The target is a pseudouridine synthase RsuA/RluA-like domain-containing protein from unclassified Candidatus Omnitrophota.

Target sequence: MDKAAGLLTIATPKKEKYTLSSLLNAYPAHRLDREASGLILFARTKKLRQILMEEFRCRRVKKRYIAFVQGALDQKNGTIARDVKDNPYEPAKPAVTKYRVIEARNGFSVLEVVPVSGRTNQIRIHFSQLGHPLVGERRFAFARDFKIKFRRVALHAADLGFMHPLTGKTISFHSELPADMQEFLKNHS

Starting nanobody, numbered sequentially along the chain: QVQLVESGGGLVQPGGSLRLSCVDSRSIISLYDSNWYRQAPGKERELVAALITDVIIKYADSVKGRFTISRDNAKNTVYLQMRDLKPEDTAVYYCNLYDLETESDTPWGQGTQVTVSS

Predicted complex (target, then binder):
């Protein structure tokens, strides 16, 4: 696997037991929600990991997600700007999530989502606050209130990009929609 | 300023094929929605195809089954493979990228002319 500047990427479905990074002893530079699928960026050295963690902390990493949410949204494009808690022992902090409705289906919508900030569980919390929780959401919404079901949250980290802080080169990674979300779309067309 | 460059157009017989290309080496094309539009003389520009992911793709009804949008992230290029071309496909074809974070489209380029005639 040839990776620029000591970087590795892994598309992690929730249920996969091992990844290429585990075999190579690499360091994760950020976190992905347990139930979400998609890109996790790893660095081969601790020093590079710290550099990448700073890029994430300073919001210099552009991220794009694909999500399925319950129901039909009022607006095709929207911004959710509401505070979220990173943990129960700290006050809620500002968070911004932008979305666009790609497709409205019967009972759910397919969205492109950009988290402008990077708070823990931000996308899940924001869509629950909006009244349109993610399909499969069980932590921030009552699953029994919604007819459309999925075995996890229907959330996929599809794209990640940034400018390398030392070289100035643009680096990007892409993860295709995973098989379970693809099959869901086929079964609910 | 980002400006995409379209190419691959030309004169083709009905039933023929063309592959259009759109490139910008300065963009991270995978971070955006990739779109092809077309504009026939005297008509408004219309969306032909939109690619959000390799499996979430939209086509205008008039081109479904005949046109395929794709992209090559390594080459920073968006393609439109056109098959079974018809005279009504005659138009200038344009590509752009849509950025949800800024809620903006890239500026229109010059486009590439496709002419379908016997």
């Amino acid at each position: 696997m040839d990776k620029a500047a000591g970087l590795l990427t892994i598309a992690t479905p929730k249920k996969e037991k091992y990844t290429l990074s585990s075999l190579l002893n690499a360091y994760p530079a950020h976190r992905l929600d347990r139930e979400a699928s998609g890109l996790i960026l790893f660095a081969r050295t601790k020093k590079l990991r710290q550099i990448l963690m700073e890029e994430f902390r300073c919001r210099r990493v552009k991220k794009r997600y694909i999500a399925f949410v319950q129901g039909a949204l009022d607006q095709k494009n929207g911004t959710i700007a509401r505070d979220v808690k990173d943990n129960p022992y700290e006050p809620a902090k500002p968070a911004v999530t932008k979305y666009r409705v790609i497709e409205a289906r019967n009972g759910f919508s397919v969205l492109e989502v950009v988290p402008v900030s990077g708070r823990t569980n931000q996308i899940r919390i924001h869509f629950s606050q909006l009244g349109h929780p993610l399909v499969g959401e069980r932590r921030f919404a009552f699953a029994r209130d919604f007819k459309i079901k999925f075995r996890r949250v229907a959330l996929h980290a599809a794209d990640l990009g940034f400018m390398h802080p030392l070289t100035g080169k643009t680096i990007s990674f892409h993860s295709e929609l995973p098989a379970d979300m693809q099959e869901f779309l086929k079964n609910h067309s | 300023q980002v400006q995409l460059v379209e190419s691959g157009g030309g004169l083709v017989q009905p039933g023929g094929s063309l592959r259009l290309s759109c490139v910008d080496s300065r963009s991270i094309i995978s971070l955006y929605d990739s779109n092809w539009y077309r504009q026939a003389p005297g008509k408004e520009r219309e969306l032909v195809a939109a690619l959000i992911t390799d499996v979430i793709i939209k086509y205008a009804d008039s081109v479904k089954g005949r046109f395929t949008i794709s992209r090559d992230n390594a080459k920073n290029t968006v393609y439109l493979q056109m098959r079974d071309l018809k005279p009504e496909d005659t138009a200038v074809y344009y590509c752009n990228l849509y950025d949800l974070e800024t809620e903006s489209d890239t500026p229109w380029g010059q486009g590439t002319q496709v002419t379908v005639s016997s």

All structures and binding effects described here are computed predictions rather than experimental measurements.

## Variant 1: L31G + T53M

With L31G in CDR1 and T53M in CDR2, the nanobody is predicted to bind much more weakly, so the start remains the incumbent. Binder L31 lies against target K62, D159, L160 and G161, while binder T53 rests on target I66. The variant cannot be placed reliably on the target. Losing the leucine, fitting the longer methionine, or both could be responsible.

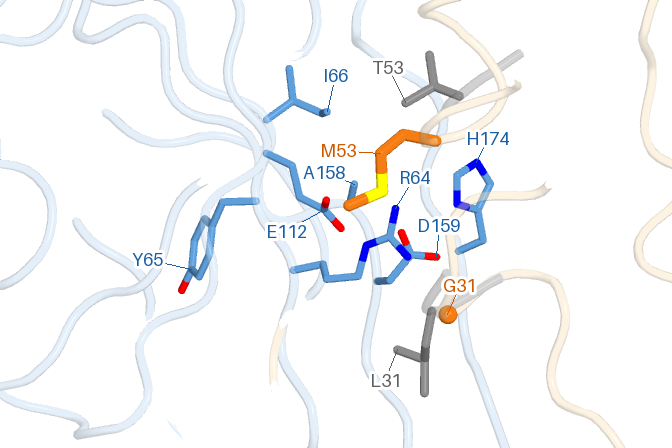
L31G + T53M near target R64, I66 and D159, with old side chains gray, new ones orange and target residues blue. Only one of the repeated predictions is pictured each time, with dashes for its possible hydrogen bonds; the text goes by what most predictions agree on, which may be fewer bonds.

## Variant 2: L100E

The CDR3 swap L100E is strongly disfavored by the calculation. Binder L100 covers target K98, Y99 and R100 on one strand and E112, V113 and V114 alongside, and no dependable complex emerges with glutamate. A carboxylate probably suits this snug site poorly, especially beside the target's acidic E112.

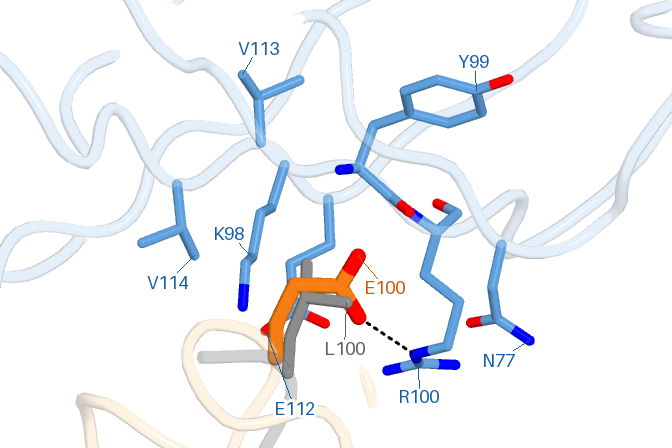
L100E with target K98, R100, E112 and V114.

## Variant 3: V55I + I57L

Predicted binding is stronger with V55I + I57L in CDR2, and this variant becomes the incumbent. Binder V55 touches target L177 and Q182, whereas isoleucine keeps only L177. Binder position 57 has no lasting contact before or after.

Elsewhere, a backbone hydrogen bond to target R64 passes from binder I52 to S30, and binder D54 shifts its packing from target E176 to H174. The benefit may come from this resettling of the loops, and neither swap can be credited alone.

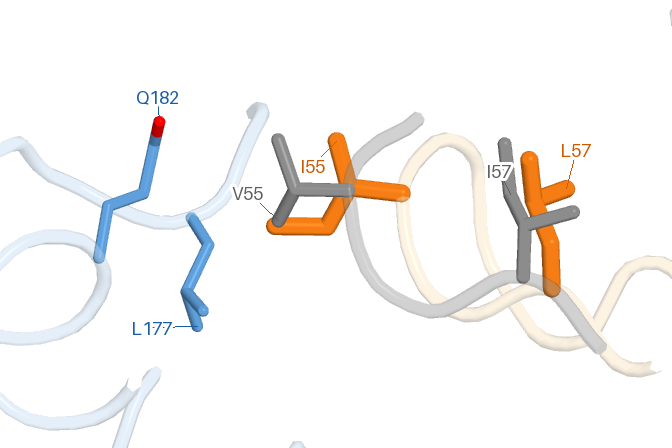
V55I + I57L with target L177 and Q182.

## Variant 4: I55G

I55G is inferior by the score and is dropped. The incumbent's I55 makes a hydrophobic contact with target L177, while the glycine variant's placement is uncertain. Removing the side chain probably costs that contact and loosens CDR2.

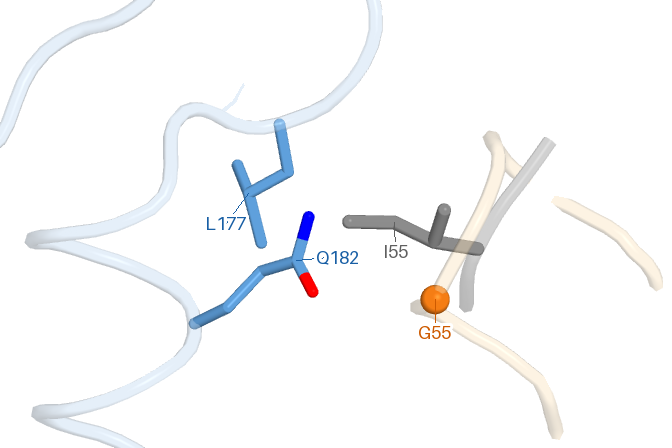
I55G beside target L177 and Q182.

## Variant 5: L100I

The L100I variant is predicted to bind more weakly than the incumbent. Binder L100 sits against target K98, Y99, R100, E112 and V114, and isoleucine yields no trustworthy arrangement to compare. Since both an acid and an equally hydrophobic isomer fall short, the site seems to prefer leucine's shape as well as its nonpolar character.

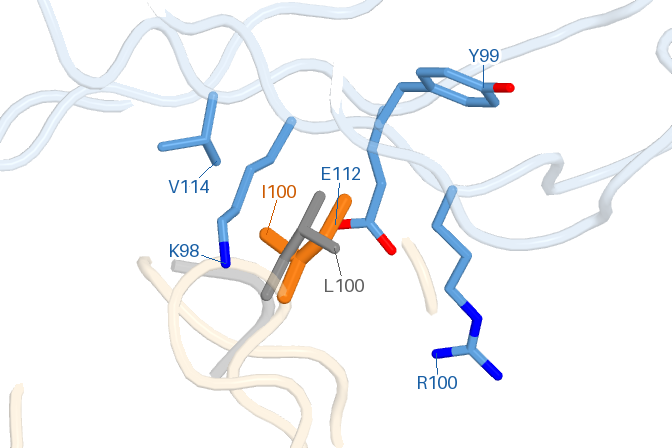
L100I among target K98, Y99, R100, E112 and V114.

## Variant 6: I28Q + S30N + T53S

The calculation favors I28Q + S30N + T53S, and all three swaps are carried forward. In CDR1, binder I28 only leans on target T170 and I171, whereas glutamine hydrogen-bonds to the backbone of target F162 and I171 while lying against T170 and S172. Binder N30 keeps serine's bonds to target R64 and S172 and adds bonds to target D159 and the F173 backbone.

Binder S53 touches target I66 as threonine does. Binder E103 gains a salt bridge to target K98, and binder Y98 leaves target R100. The amides plausibly help by satisfying exposed polar groups on the target's strands, though no swap is tested alone.

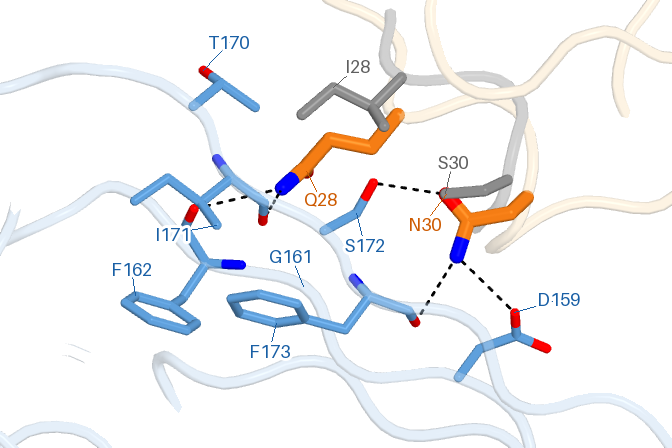
I28Q + S30N with target D159, F162, I171, S172 and F173.

## Variant 7: Y32V

Predicted binding is weaker with Y32V in CDR1, so tyrosine stays. The backbone hydrogen bond to target R64 survives, but valine loses tyrosine's contact with target K62, probably because it is too short. Binder Y98 regains its contact with target R100, apparently without making up the difference.

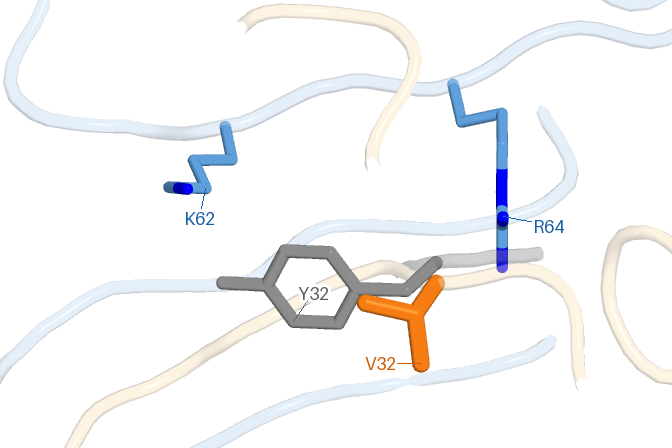
Y32V next to target K62 and R64.

## Variant 8: D54Y

D54Y in CDR2 is far inferior by the score. Binder D54 touches and hydrogen-bonds to target H174, and with tyrosine the binding geometry is unresolved. The bulky ring may be unable to reproduce the compact carboxylate's polar contact.

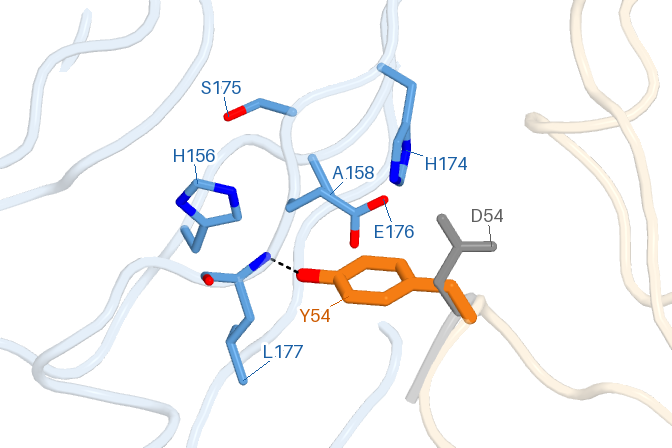
D54Y near target H174, E176 and L177.

## Variant 9: N30S + L31G

N30S + L31G is predicted to bind far more weakly and is set aside. It removes both the binder amide that bonds to target D159 and F173 and the leucine that covers target K62 and D159 through G161. No reliable complex is obtained. Both variants containing L31G fare badly, which suggests that the leucine matters, but each carries another swap too.

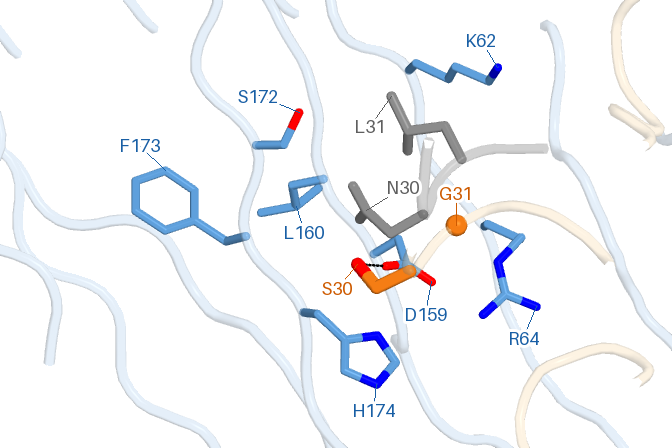
N30S + L31G with target K62, R64, D159 and F173.

## Variant 10: I56V

The CDR2 swap I56V is superior by the score and joins the incumbent. Binder I56 touches target I102, while the smaller valine has no persistent partner. Instead, binder I55 and L57 settle onto target I102, with I55 leaving target L177. Trimming one side chain appears to let its neighbors fit this hydrophobic spot better.

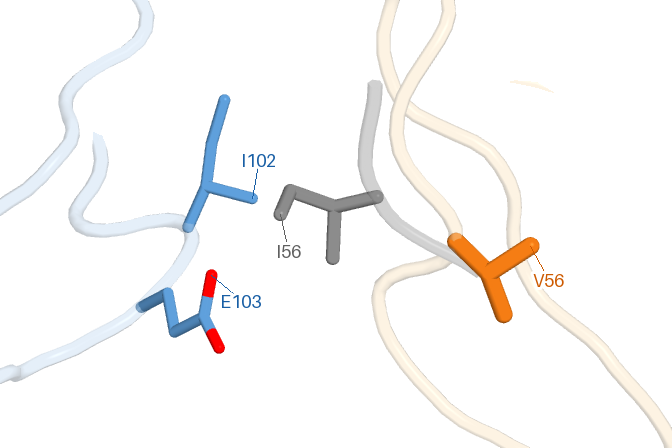
I56V beside target I102 and E103.

## Variant 11: Q28I + S53F + V56I

Q28I + S53F + V56I is heavily disfavored by the calculation. Binder I28 still rests on target T170 and S172 but lacks glutamine's hydrogen bonds to the target backbone, and binder I56 finds no stable contact. Where binder S53 touches only target I66, phenylalanine also reaches R64, Y65, I102, E112, A158 and D159.

A wider footprint is therefore no guarantee of improvement. The ring may crowd charged target residues, but its effect cannot be separated from the two reversions.

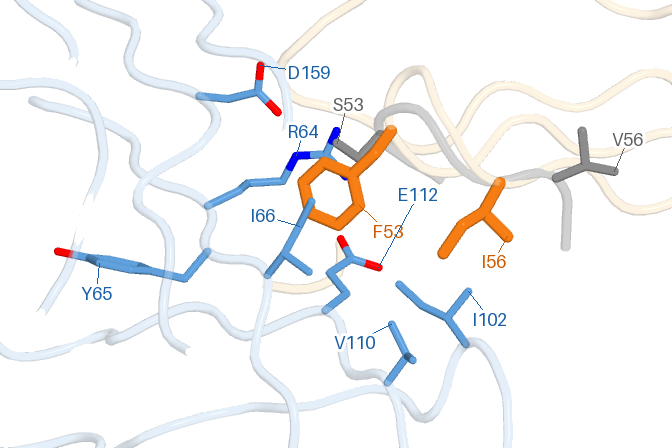
S53F + V56I with target R64, I66, I102, E112 and D159.

## Variant 12: R26H + N30F

Predicted binding is much weaker with R26H + N30F in CDR1. Binder position 26 only grazes target T170 with either residue. Binder F30 keeps the backbone bond to target R64 and touches S172, but loses asparagine's hydrogen bonds to target D159, S172 and F173.

That loss is the likelier cause, although the swaps are not separated. CDR2 also adjusts, with binder S53 bonding to target D159 and binder I55 replacing it on target I66.

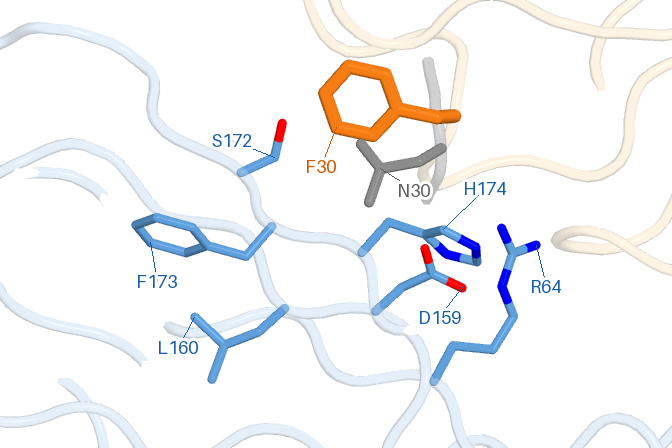
N30F among target R64, D159, S172 and F173.

## Variant 13: I55L

I55L leaves predicted binding about the same, and the incumbent keeps isoleucine. Either side chain rests on target I102. Taken with the earlier glycine result, this suggests that binder position 55 needs some hydrophobic bulk but tolerates different branching.

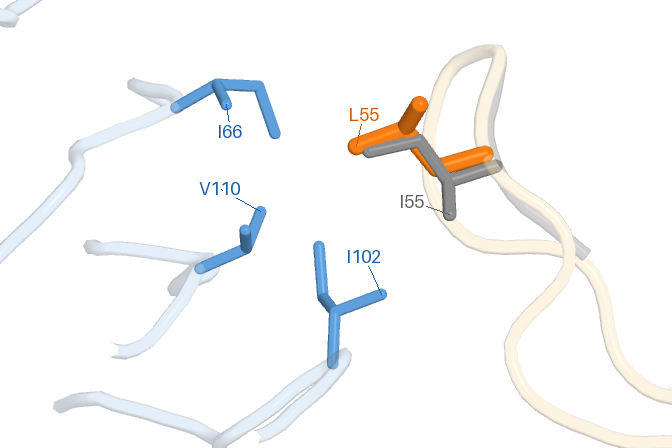
I55L near target I66, I102 and V110.

## Variant 14: S27G

With S27G in CDR1, the nanobody is predicted to bind more tightly, and the swap is kept. Binder S27 only brushes target T170, and glycine makes no consistent contact, so the contacts do not explain the gain. Glycine might allow a more comfortable loop conformation.

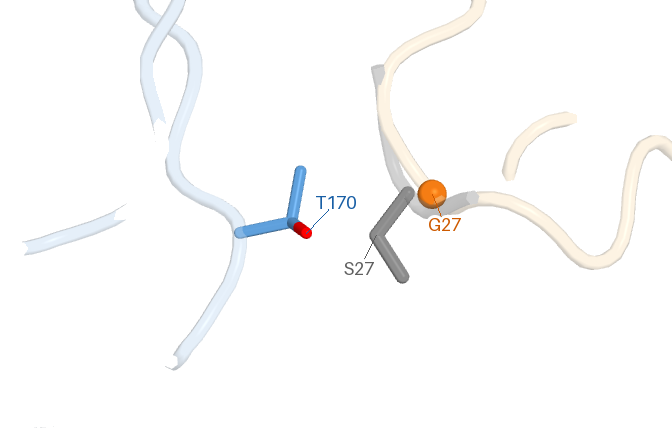
S27G beside target T170.

## Variant 15: D54G

The calculation strongly disfavors D54G. Binder D54 hydrogen-bonds to target H174 and lies against E176, whereas glycine hardly reaches either. Binder I55 and L57 also lose target I102, and binder I52 loses target R100.

New hydrogen bonds, from binder L31 to target R64 and from binder S53 to target R64 and E112, apparently do not compensate. With both tyrosine and glycine faring badly, aspartate's bond may be what holds CDR2 in position.

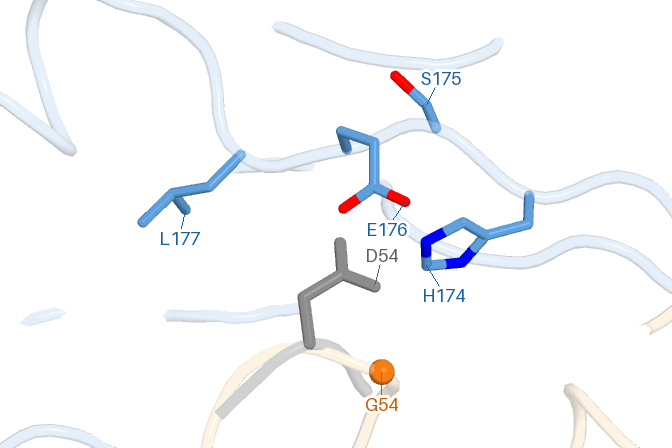
D54G with target H174, S175, E176 and L177.

## The resulting design

The best design is variant 14, which carries S27G + I28Q + S30N + T53S + V55I + I56V + I57L. It is predicted to bind much more tightly than the start, and its interface is modelled with confidence.

Final sequence: QVQLVESGGGLVQPGGSLRLSCVDSRGQINLYDSNWYRQAPGKERELVAALISDIVLKYADSVKGRFTISRDNAKNTVYLQMRDLKPEDTAVYYCNLYDLETESDTPWGQGTQVTVSS

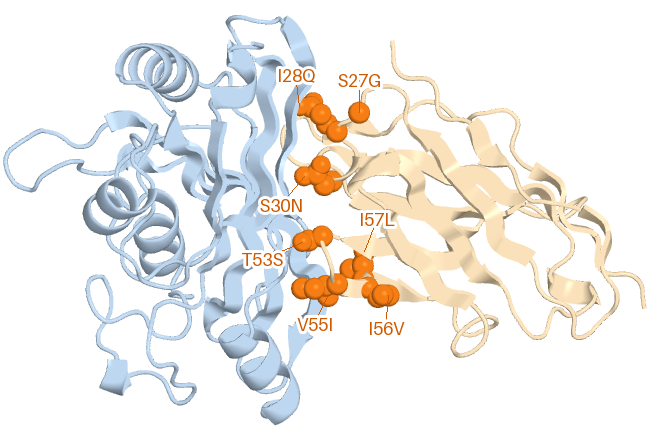
The whole final complex, with the target pale blue, the binder pale orange and side chains that differ from the start as orange spheres.

## What this target wants

In CDR1, the predictions favor amides at binder positions 28 and 30, which hydrogen-bond to the target strands around D159, F162 and I171 to F173. They also favor glycine at 27 and keeping binder L31 and Y32 near target K62 and R64.

In CDR2, they favor binder D54 against target H174, aliphatic side chains at 55 and 57 on target I102, and the smaller valine at 56. Serine or threonine is accommodated at 53, while larger residues there appear only in losing combinations.

In CDR3, leucine is preferred at binder position 100. Modelled salt bridges join binder D99 and E101 to target K62, binder E103 to target K98, and CDR1's D33 to target R64 and R100, though no swap tests them.

The calculations argue against glycine at binder positions 54, 55 and probably 31, an aromatic ring at 54 and probably 30, valine at 32, and glutamate or isoleucine at 100.